# Nanobody replacements against a LytTR family protein

The target is a LytTR family DNA-binding domain-containing protein from Bacillaceae.

Target sequence: ATIPSMSGHRGATALKTKSLQKDDIFVERTGRSTTIVTTTGDIQTYQTLNELKGDLAEKDFIRSHRSFIINIHYIKNFSAYAKNSFIVSFEGTDKKAMMTKQQLEYFKKYYF

Starting nanobody, numbered sequentially: QVQLVESGGGLVQAGGSLRLSCTASGRTSSLYSMAWFRQAPGKEREFLATVLLSNGLTYYMDSVKGRFTISRDKGKNTVYLQMDSLKPEDTAVYYCTAKEALSKEWRYWGQGTQVTVSS

Backbone model:
């Protein structure tokens, strides 16, 4: 069933294909649903992270974790969470994402 | 294509502070990060700190963490290195550098600015 959009706002669940944009902060996959956290609200989609990442400008987004894609331009800091994982905090939202140690080292090598 | 100009070097007593500046000009829209290195006479160039230009995220070598602070002017292509608690072993030529995303190499370099820390 189609879920109606809310007053032109991008926060409503969408059934159609979405391309990630520069104002998208991060993406989280939960079950069969994907939430795109943006500066103006959340967008729901059924696209997988692989589908979304395949459409990205490679330099602005990183698959930080099997369940997350993050926009490097919104990263505020990293906090240790476990031996091989980090919590990522952002400008523009209080929501958090995850990053593996391997992906943090990739980020440091290719962006720092 | 991109030019980097450092300023702010000089002579300072041990325990003192200096603030270095670096301004990028030219085709700067492709730059993602800027960094500071230093080179003492007879030694190899040493990475110190880097900052991501879009959001100010930083990374430091352990040897300077807590004493040096890298920062950037939002909306300008200028980065700074605030150096506190300076030691004679910090004496070196300090270089500003910049790179583009997904590059392993620092492509653009300034001419350097001398910092001399007297005991």
């Amino acid at each position: 069933a189609t879920i109606p959009s809310m007053s032109g706002h991008r926060g409503a669940t969408a059934l159609k294909t979405k391309s990630l944009q520069k104002d998208d902060i991060f993406v989280e996959r939960t079950g069969r649903s994907t939430t795109i956290v943006t500066t103006t609200g959340d967008i729901q989609t059924y696209q997988t992270l692989n589908e979304l990442k395949g459409d990205l400008a490679e330099k602005d987004f990183i698959r930080s974790h099997r369940s997350f894609i993050i926009n490097i331009h919104y990263i505020k800091n990293f906090s240790a969470y476990a031996k091989n994982s980090f919590i990522v905090s952002f400008e523009g939202t209080d929501k958090k994402a995850m990053m593996t140690k391997q992906q943090l080292e990739y980020f440091k090598k290719y962006y720092f | 294509q991109v030019q980097l100009v450092e300023s702010g070097g000089g002579l300072v007593q041990a325990g003192g502070s200096l603030r270095l500046s670096c301004t990028a000009s030219g085709r700067t829209s492709s730059l993602y990060s800027m960094a500071w290195f230093r080179q003492a006479p007879g030694k190899e160039r040493e990475f110190l700190a880097t900052v991501l230009l879009s959001n100010g995220l930083t990374y430091y070598m352990d040897s300077v963490k807590g004493r040096f602070t890298i920062s950037r002017d939002k909306g300008k292509n200028t980065v700074y290195l605030q150096m506190d608690s300076l030691k004679p072993e910090d004496t070196a030529v300090y270089y500003c550098t910049a790179k583009e995303a997904l590059s392993k190499e620092w492509r653009y370099w300034g001419q350097g600015t001398q910092v001399t820390v007297s005991s």

Every structure and binding effect here is a computational prediction, not a measurement.

## CDR2 and CDR1 around target H73

The first step is S54D in the nanobody's CDR2, where serine rests against target H73 and hydrogen-bonds to it. The predicted verdict: strongly detrimental. No reliable complex emerges, so any reason is a guess, but aspartate may be costly to strip of water here.

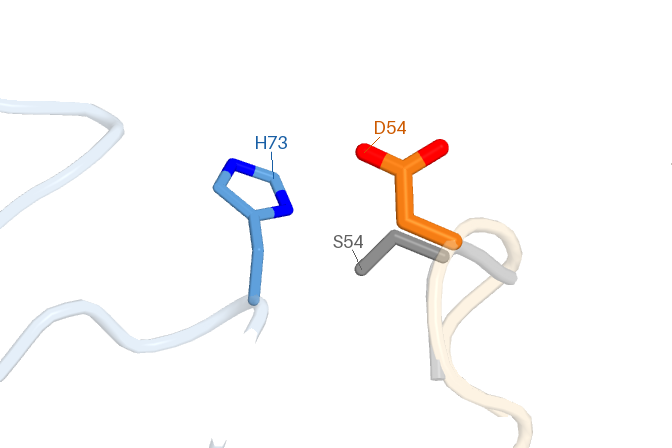
S54D beside target H73, with the old side chain gray, the new one orange and target residues blue. Throughout, dashed lines are the polar contacts of just the one model drawn; only those that persist from model to model count as bonds in the text.

S54K puts a long, positive side chain at that same hydrogen-bonding position. In the modelled complex, it reduces affinity. Lysine still touches H73 but loses the hydrogen bond, which apparently outweighs new contacts from binder L52 to target F107 and F112.

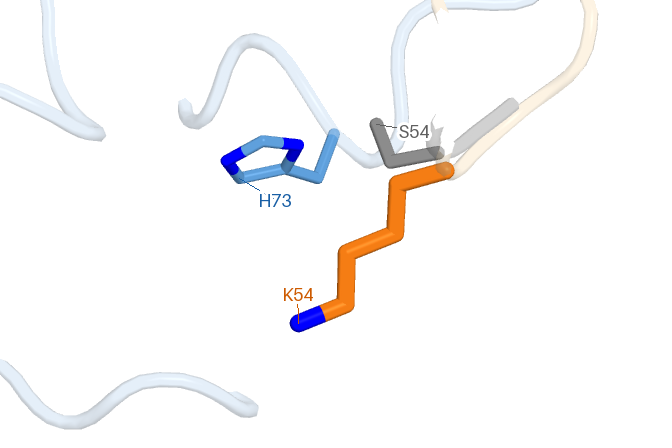
S54K with target H73.

L57M changes a CDR2 leucine nestled among target I75, F78, F107 and F112. This variant is expected to lose much of its affinity. It has no dependable pose; presumably this hydrophobic patch suits branched leucine better than the longer, more flexible methionine.

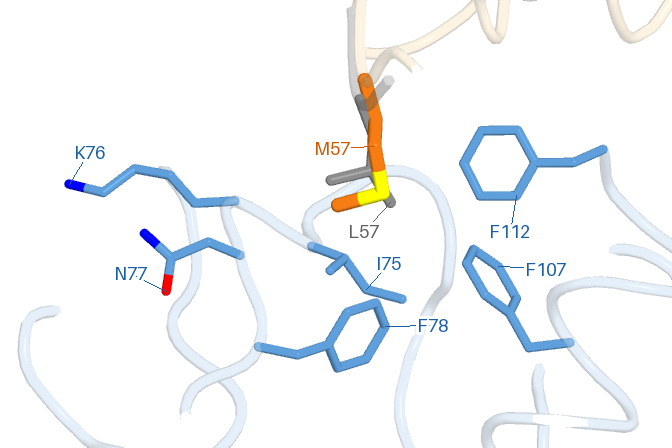
L57M with target I75, F78, F107 and F112.

Y32L replaces a CDR1 tyrosine that contacts target K59, I72, H73 and Y111 and hydrogen-bonds to D60. The model suggests little effect on binding. Leucine keeps only the Y111 contact, and binder S33 loses its hydrogen bond to the Y111 backbone. The contacts don't explain that tolerance. The starting design remains the reference.

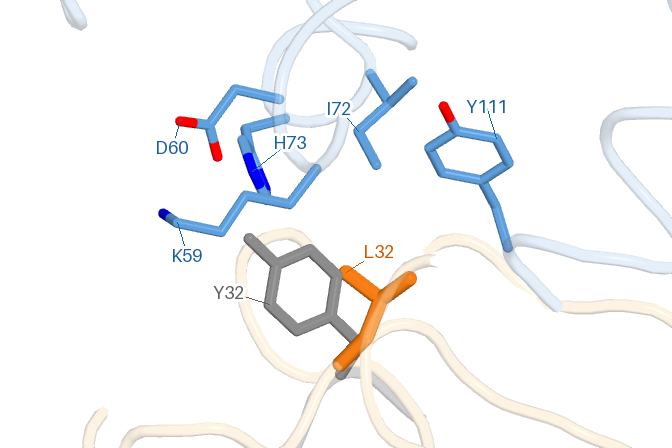
Y32L with target K59, D60, I72, H73 and Y111.

## CDR3 along target K109 to Y111

S103W changes a CDR3 serine that only grazes target K109 and Y110. Against the reference, the variant is predicted to bind far more weakly. No convincing complex forms, perhaps because the indole ring crowds the loop against the target helix.

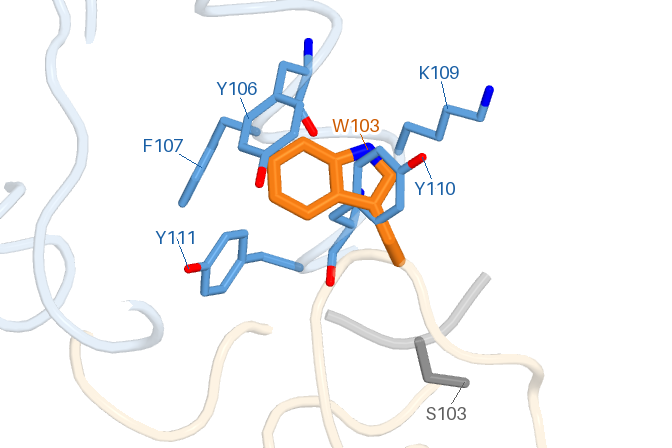
S103W, overlaid on the earlier pose, near target K109, Y110 and Y111.

S103V tries a branched side chain at the same lightly touching position. The computed verdict is beneficial, and V103 enters the reference. Valine itself still just brushes K109 and Y110, but binder K99 gains contact with target Y111. The benefit may be indirect, with valine steadying the loop without tryptophan's bulk.

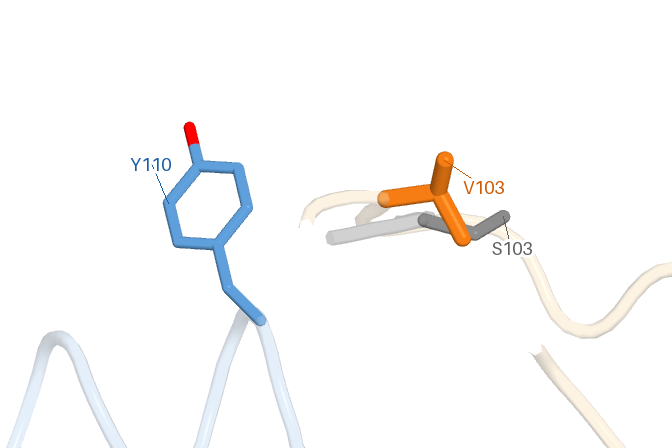
S103V beside target Y110.

A101M lengthens a CDR3 alanine that sits against target K59 and Y111. For the complex, this is predicted to be a strongly affinity-reducing change. The variant finds no trustworthy placement, which suggests room for little more than a methyl group.

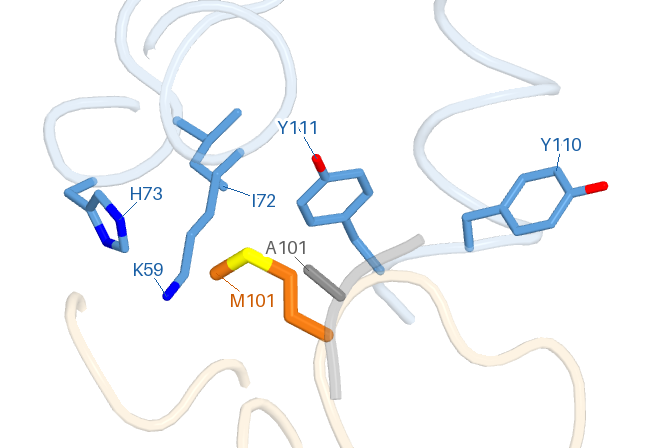
A101M with target K59, I72, H73, Y110 and Y111.

K104P replaces a CDR3 lysine that lies along target K109 and Y110, its positive charge close to that of K109. The variant should gain affinity, according to the prediction, and becomes the reference. Proline keeps both contacts, removes the like-charge pairing and may stiffen the loop; either effect could help. Elsewhere, target F112 changes partners: binder K99 lets go of it, while T50 hydrogen-bonds to its backbone and L52 touches it.

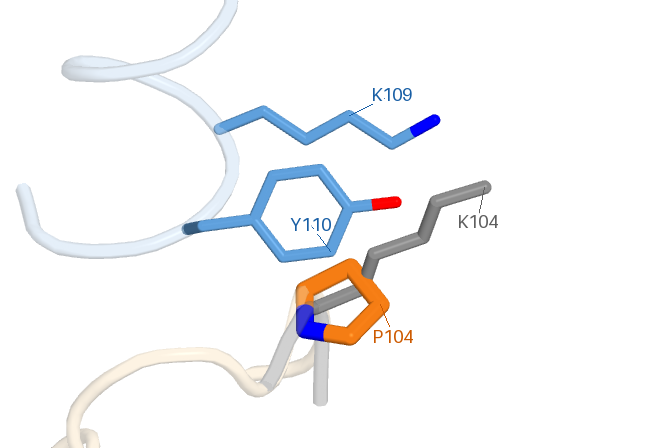
K104P with target K109 and Y110.

## CDR2 and CDR3 around target Y111 and F112

L53G removes a CDR2 side chain that has no consistent contact with the target. The model says this likely diminishes binding severely. No credible pose results, and direct contacts can't explain why. Leucine may support the loop's shape, whereas glycine would loosen the segment carrying binder S54, N55 and L57.

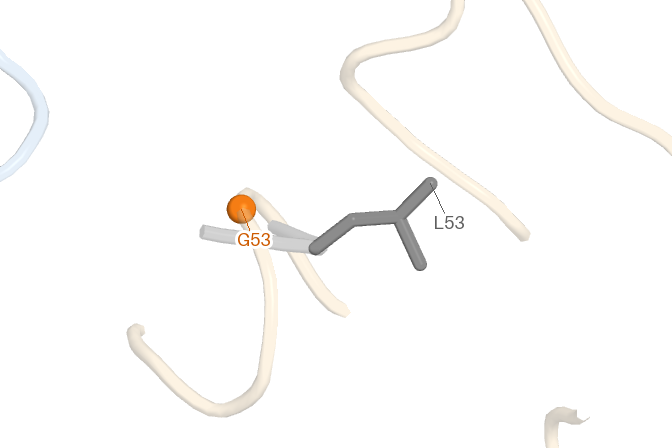
L53G overlaid on the earlier pose, with no target residue near enough to draw.

Y59W enlarges a CDR2 aromatic that leans on target F112. Variant and reference are predicted to bind about equally. Tryptophan keeps F112 and reaches target K108, as tyrosine does in the starting design, so the bigger ring seems to add little. Y59 stays.

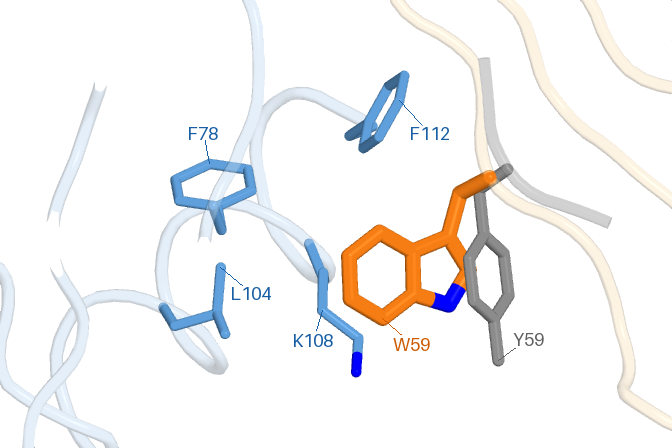
Y59W with target F78, L104, K108 and F112.

A101M is then tried with V103 and P104 both present, where the alanine contacts target Y111. The predicted verdict is strongly detrimental. Again there is no reliable complex, so the altered CDR3 apparently offers methionine no extra room.

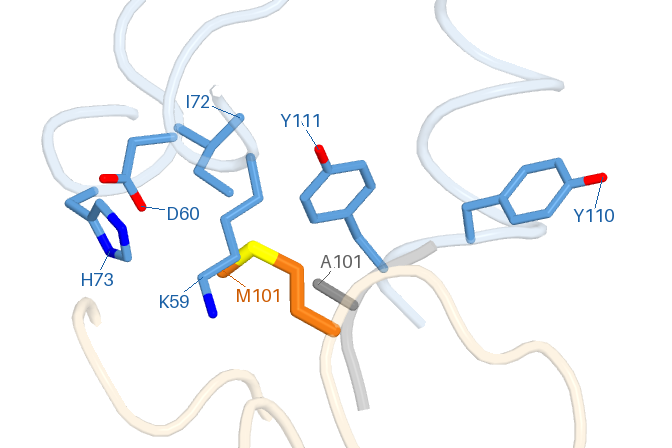
A101M with target K59, D60, I72, H73, Y110 and Y111.

T50A trims a CDR2 threonine that touches target F112 and hydrogen-bonds to its backbone. In the computed complex this enhances affinity, and A50 joins the reference. Alanine gives up the hydrogen bond but still touches F112. Binder L52 now reaches target I72, binder K99 regains F112, and binder L102 meets target E58. The smaller side chain probably lets the surfaces settle closer together.

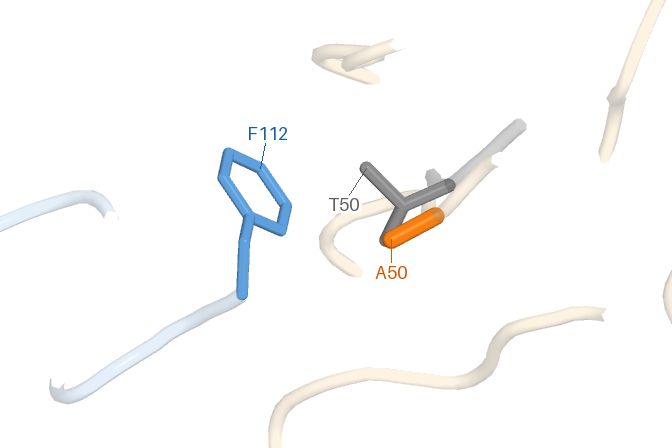
T50A beside target F112.

A50V swaps that methyl group against F112 for a branched hydrophobic side chain. The variant is predicted to lose affinity. Valine still touches F112, and binder K99 gains a hydrogen bond to the F112 backbone, but binder W106 loses its own and L52 loses contact with that residue. Valine and threonine are similar in shape and both trail alanine, which points to size more than polarity.

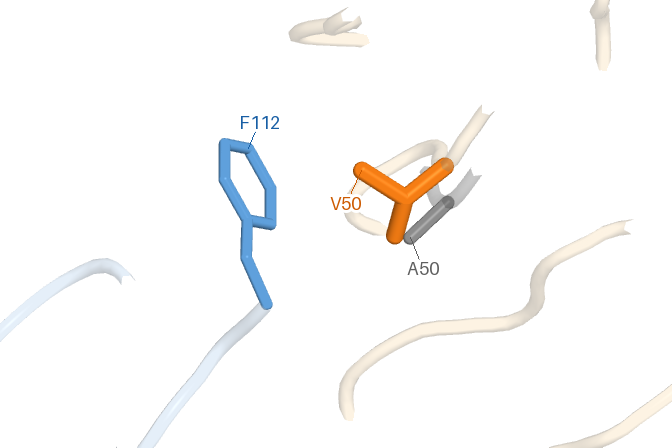
A50V beside target F112.

K99I replaces a CDR3 lysine that runs along target Y111 and F112 and hydrogen-bonds to the K109 backbone. From what the model says, binding likely falls sharply. No dependable arrangement is found. Lysine plausibly does two jobs, with its carbon chain against the aromatics and its amine bonding to the backbone. Isoleucine has neither the reach nor the amine.

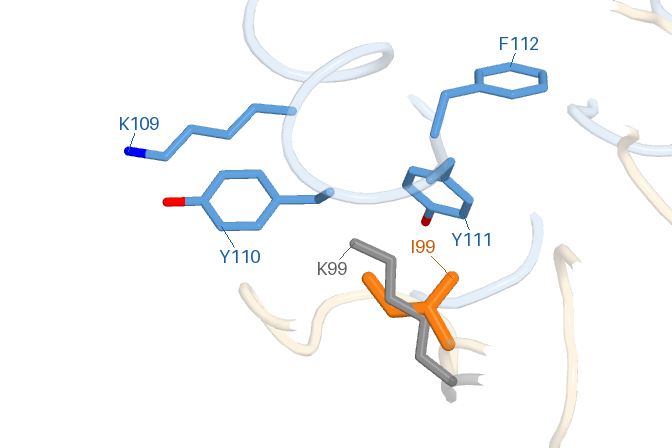
K99I with target K109, Y110, Y111 and F112.

L52V shortens a CDR2 leucine that bridges target I72 and F112. Compared with the reference, the variant is expected to bind far more weakly. Valine keeps F112 but misses I72. Binder A101 also loses target K59, and the hydrogen bond to the F112 backbone passes from binder W106 to K99. Leucine's extra reach seems to keep both loops seated.

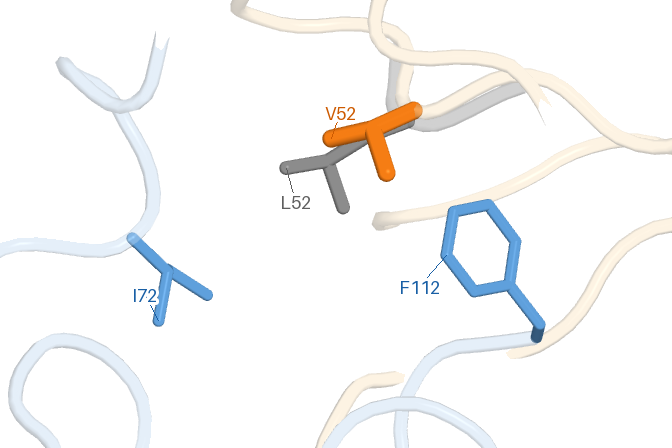
L52V with target I72 and F112.

## CDR2 at target H73

S54H puts an imidazole ring in place of the serine that touches and hydrogen-bonds to target H73. The computed verdict: detrimental. Histidine keeps the contact but not the hydrogen bond. Together with aspartate and lysine, this suggests that serine's short, neutral hydroxyl fits in a way larger polar groups cannot copy.

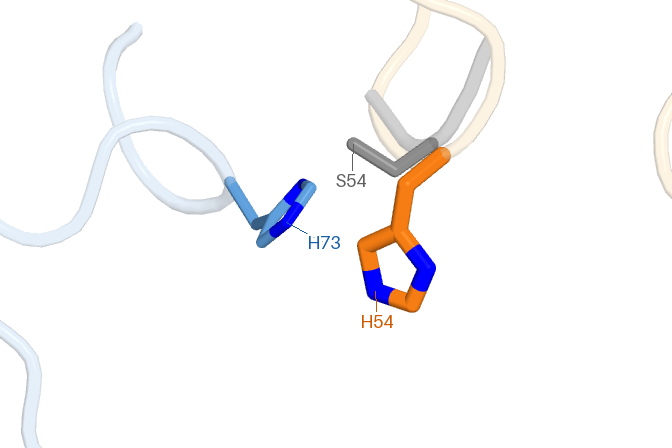
S54H with target H73.

## The whole interface

The best design carries T50A/S103V/K104P. It is predicted to bind far better than the starting nanobody, with a confidently modelled interface.

Final sequence: QVQLVESGGGLVQAGGSLRLSCTASGRTSSLYSMAWFRQAPGKEREFLAAVLLSNGLTYYMDSVKGRFTISRDKGKNTVYLQMDSLKPEDTAVYYCTAKEALVPEWRYWGQGTQVTVSS

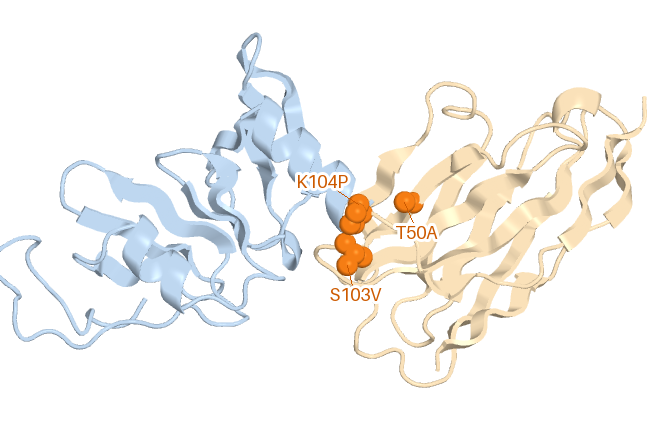
The final complex, with the target pale blue, the binder pale orange and the side chains that differ from the start as orange spheres.

The predictions favor a binder that fits closely around target Y111 and F112 and the nearby I72, I75 and F107. On the binder, that means leucines at 52 and 57, an aromatic at 59, W106 against F112, and alanines at 50 and 101. The polar anchors are S54 to target H73, N55 to the backbone of I72, H73 and I75, and K99 to the K109 backbone. Binder L102 and V103 pair backbone to backbone with target Y110, and uncharged P104 suits the spot beside K109. Y32 touches much of the target, yet leucine does about as well there.

The predictions argue against added bulk at binder positions 50, 54 and 101, tryptophan at 103, and lysine at 104. They also disfavor seemingly mild swaps such as L52V and L57M, isoleucine in place of K99, and glycine at 53, even though L53 makes no lasting contact with the target.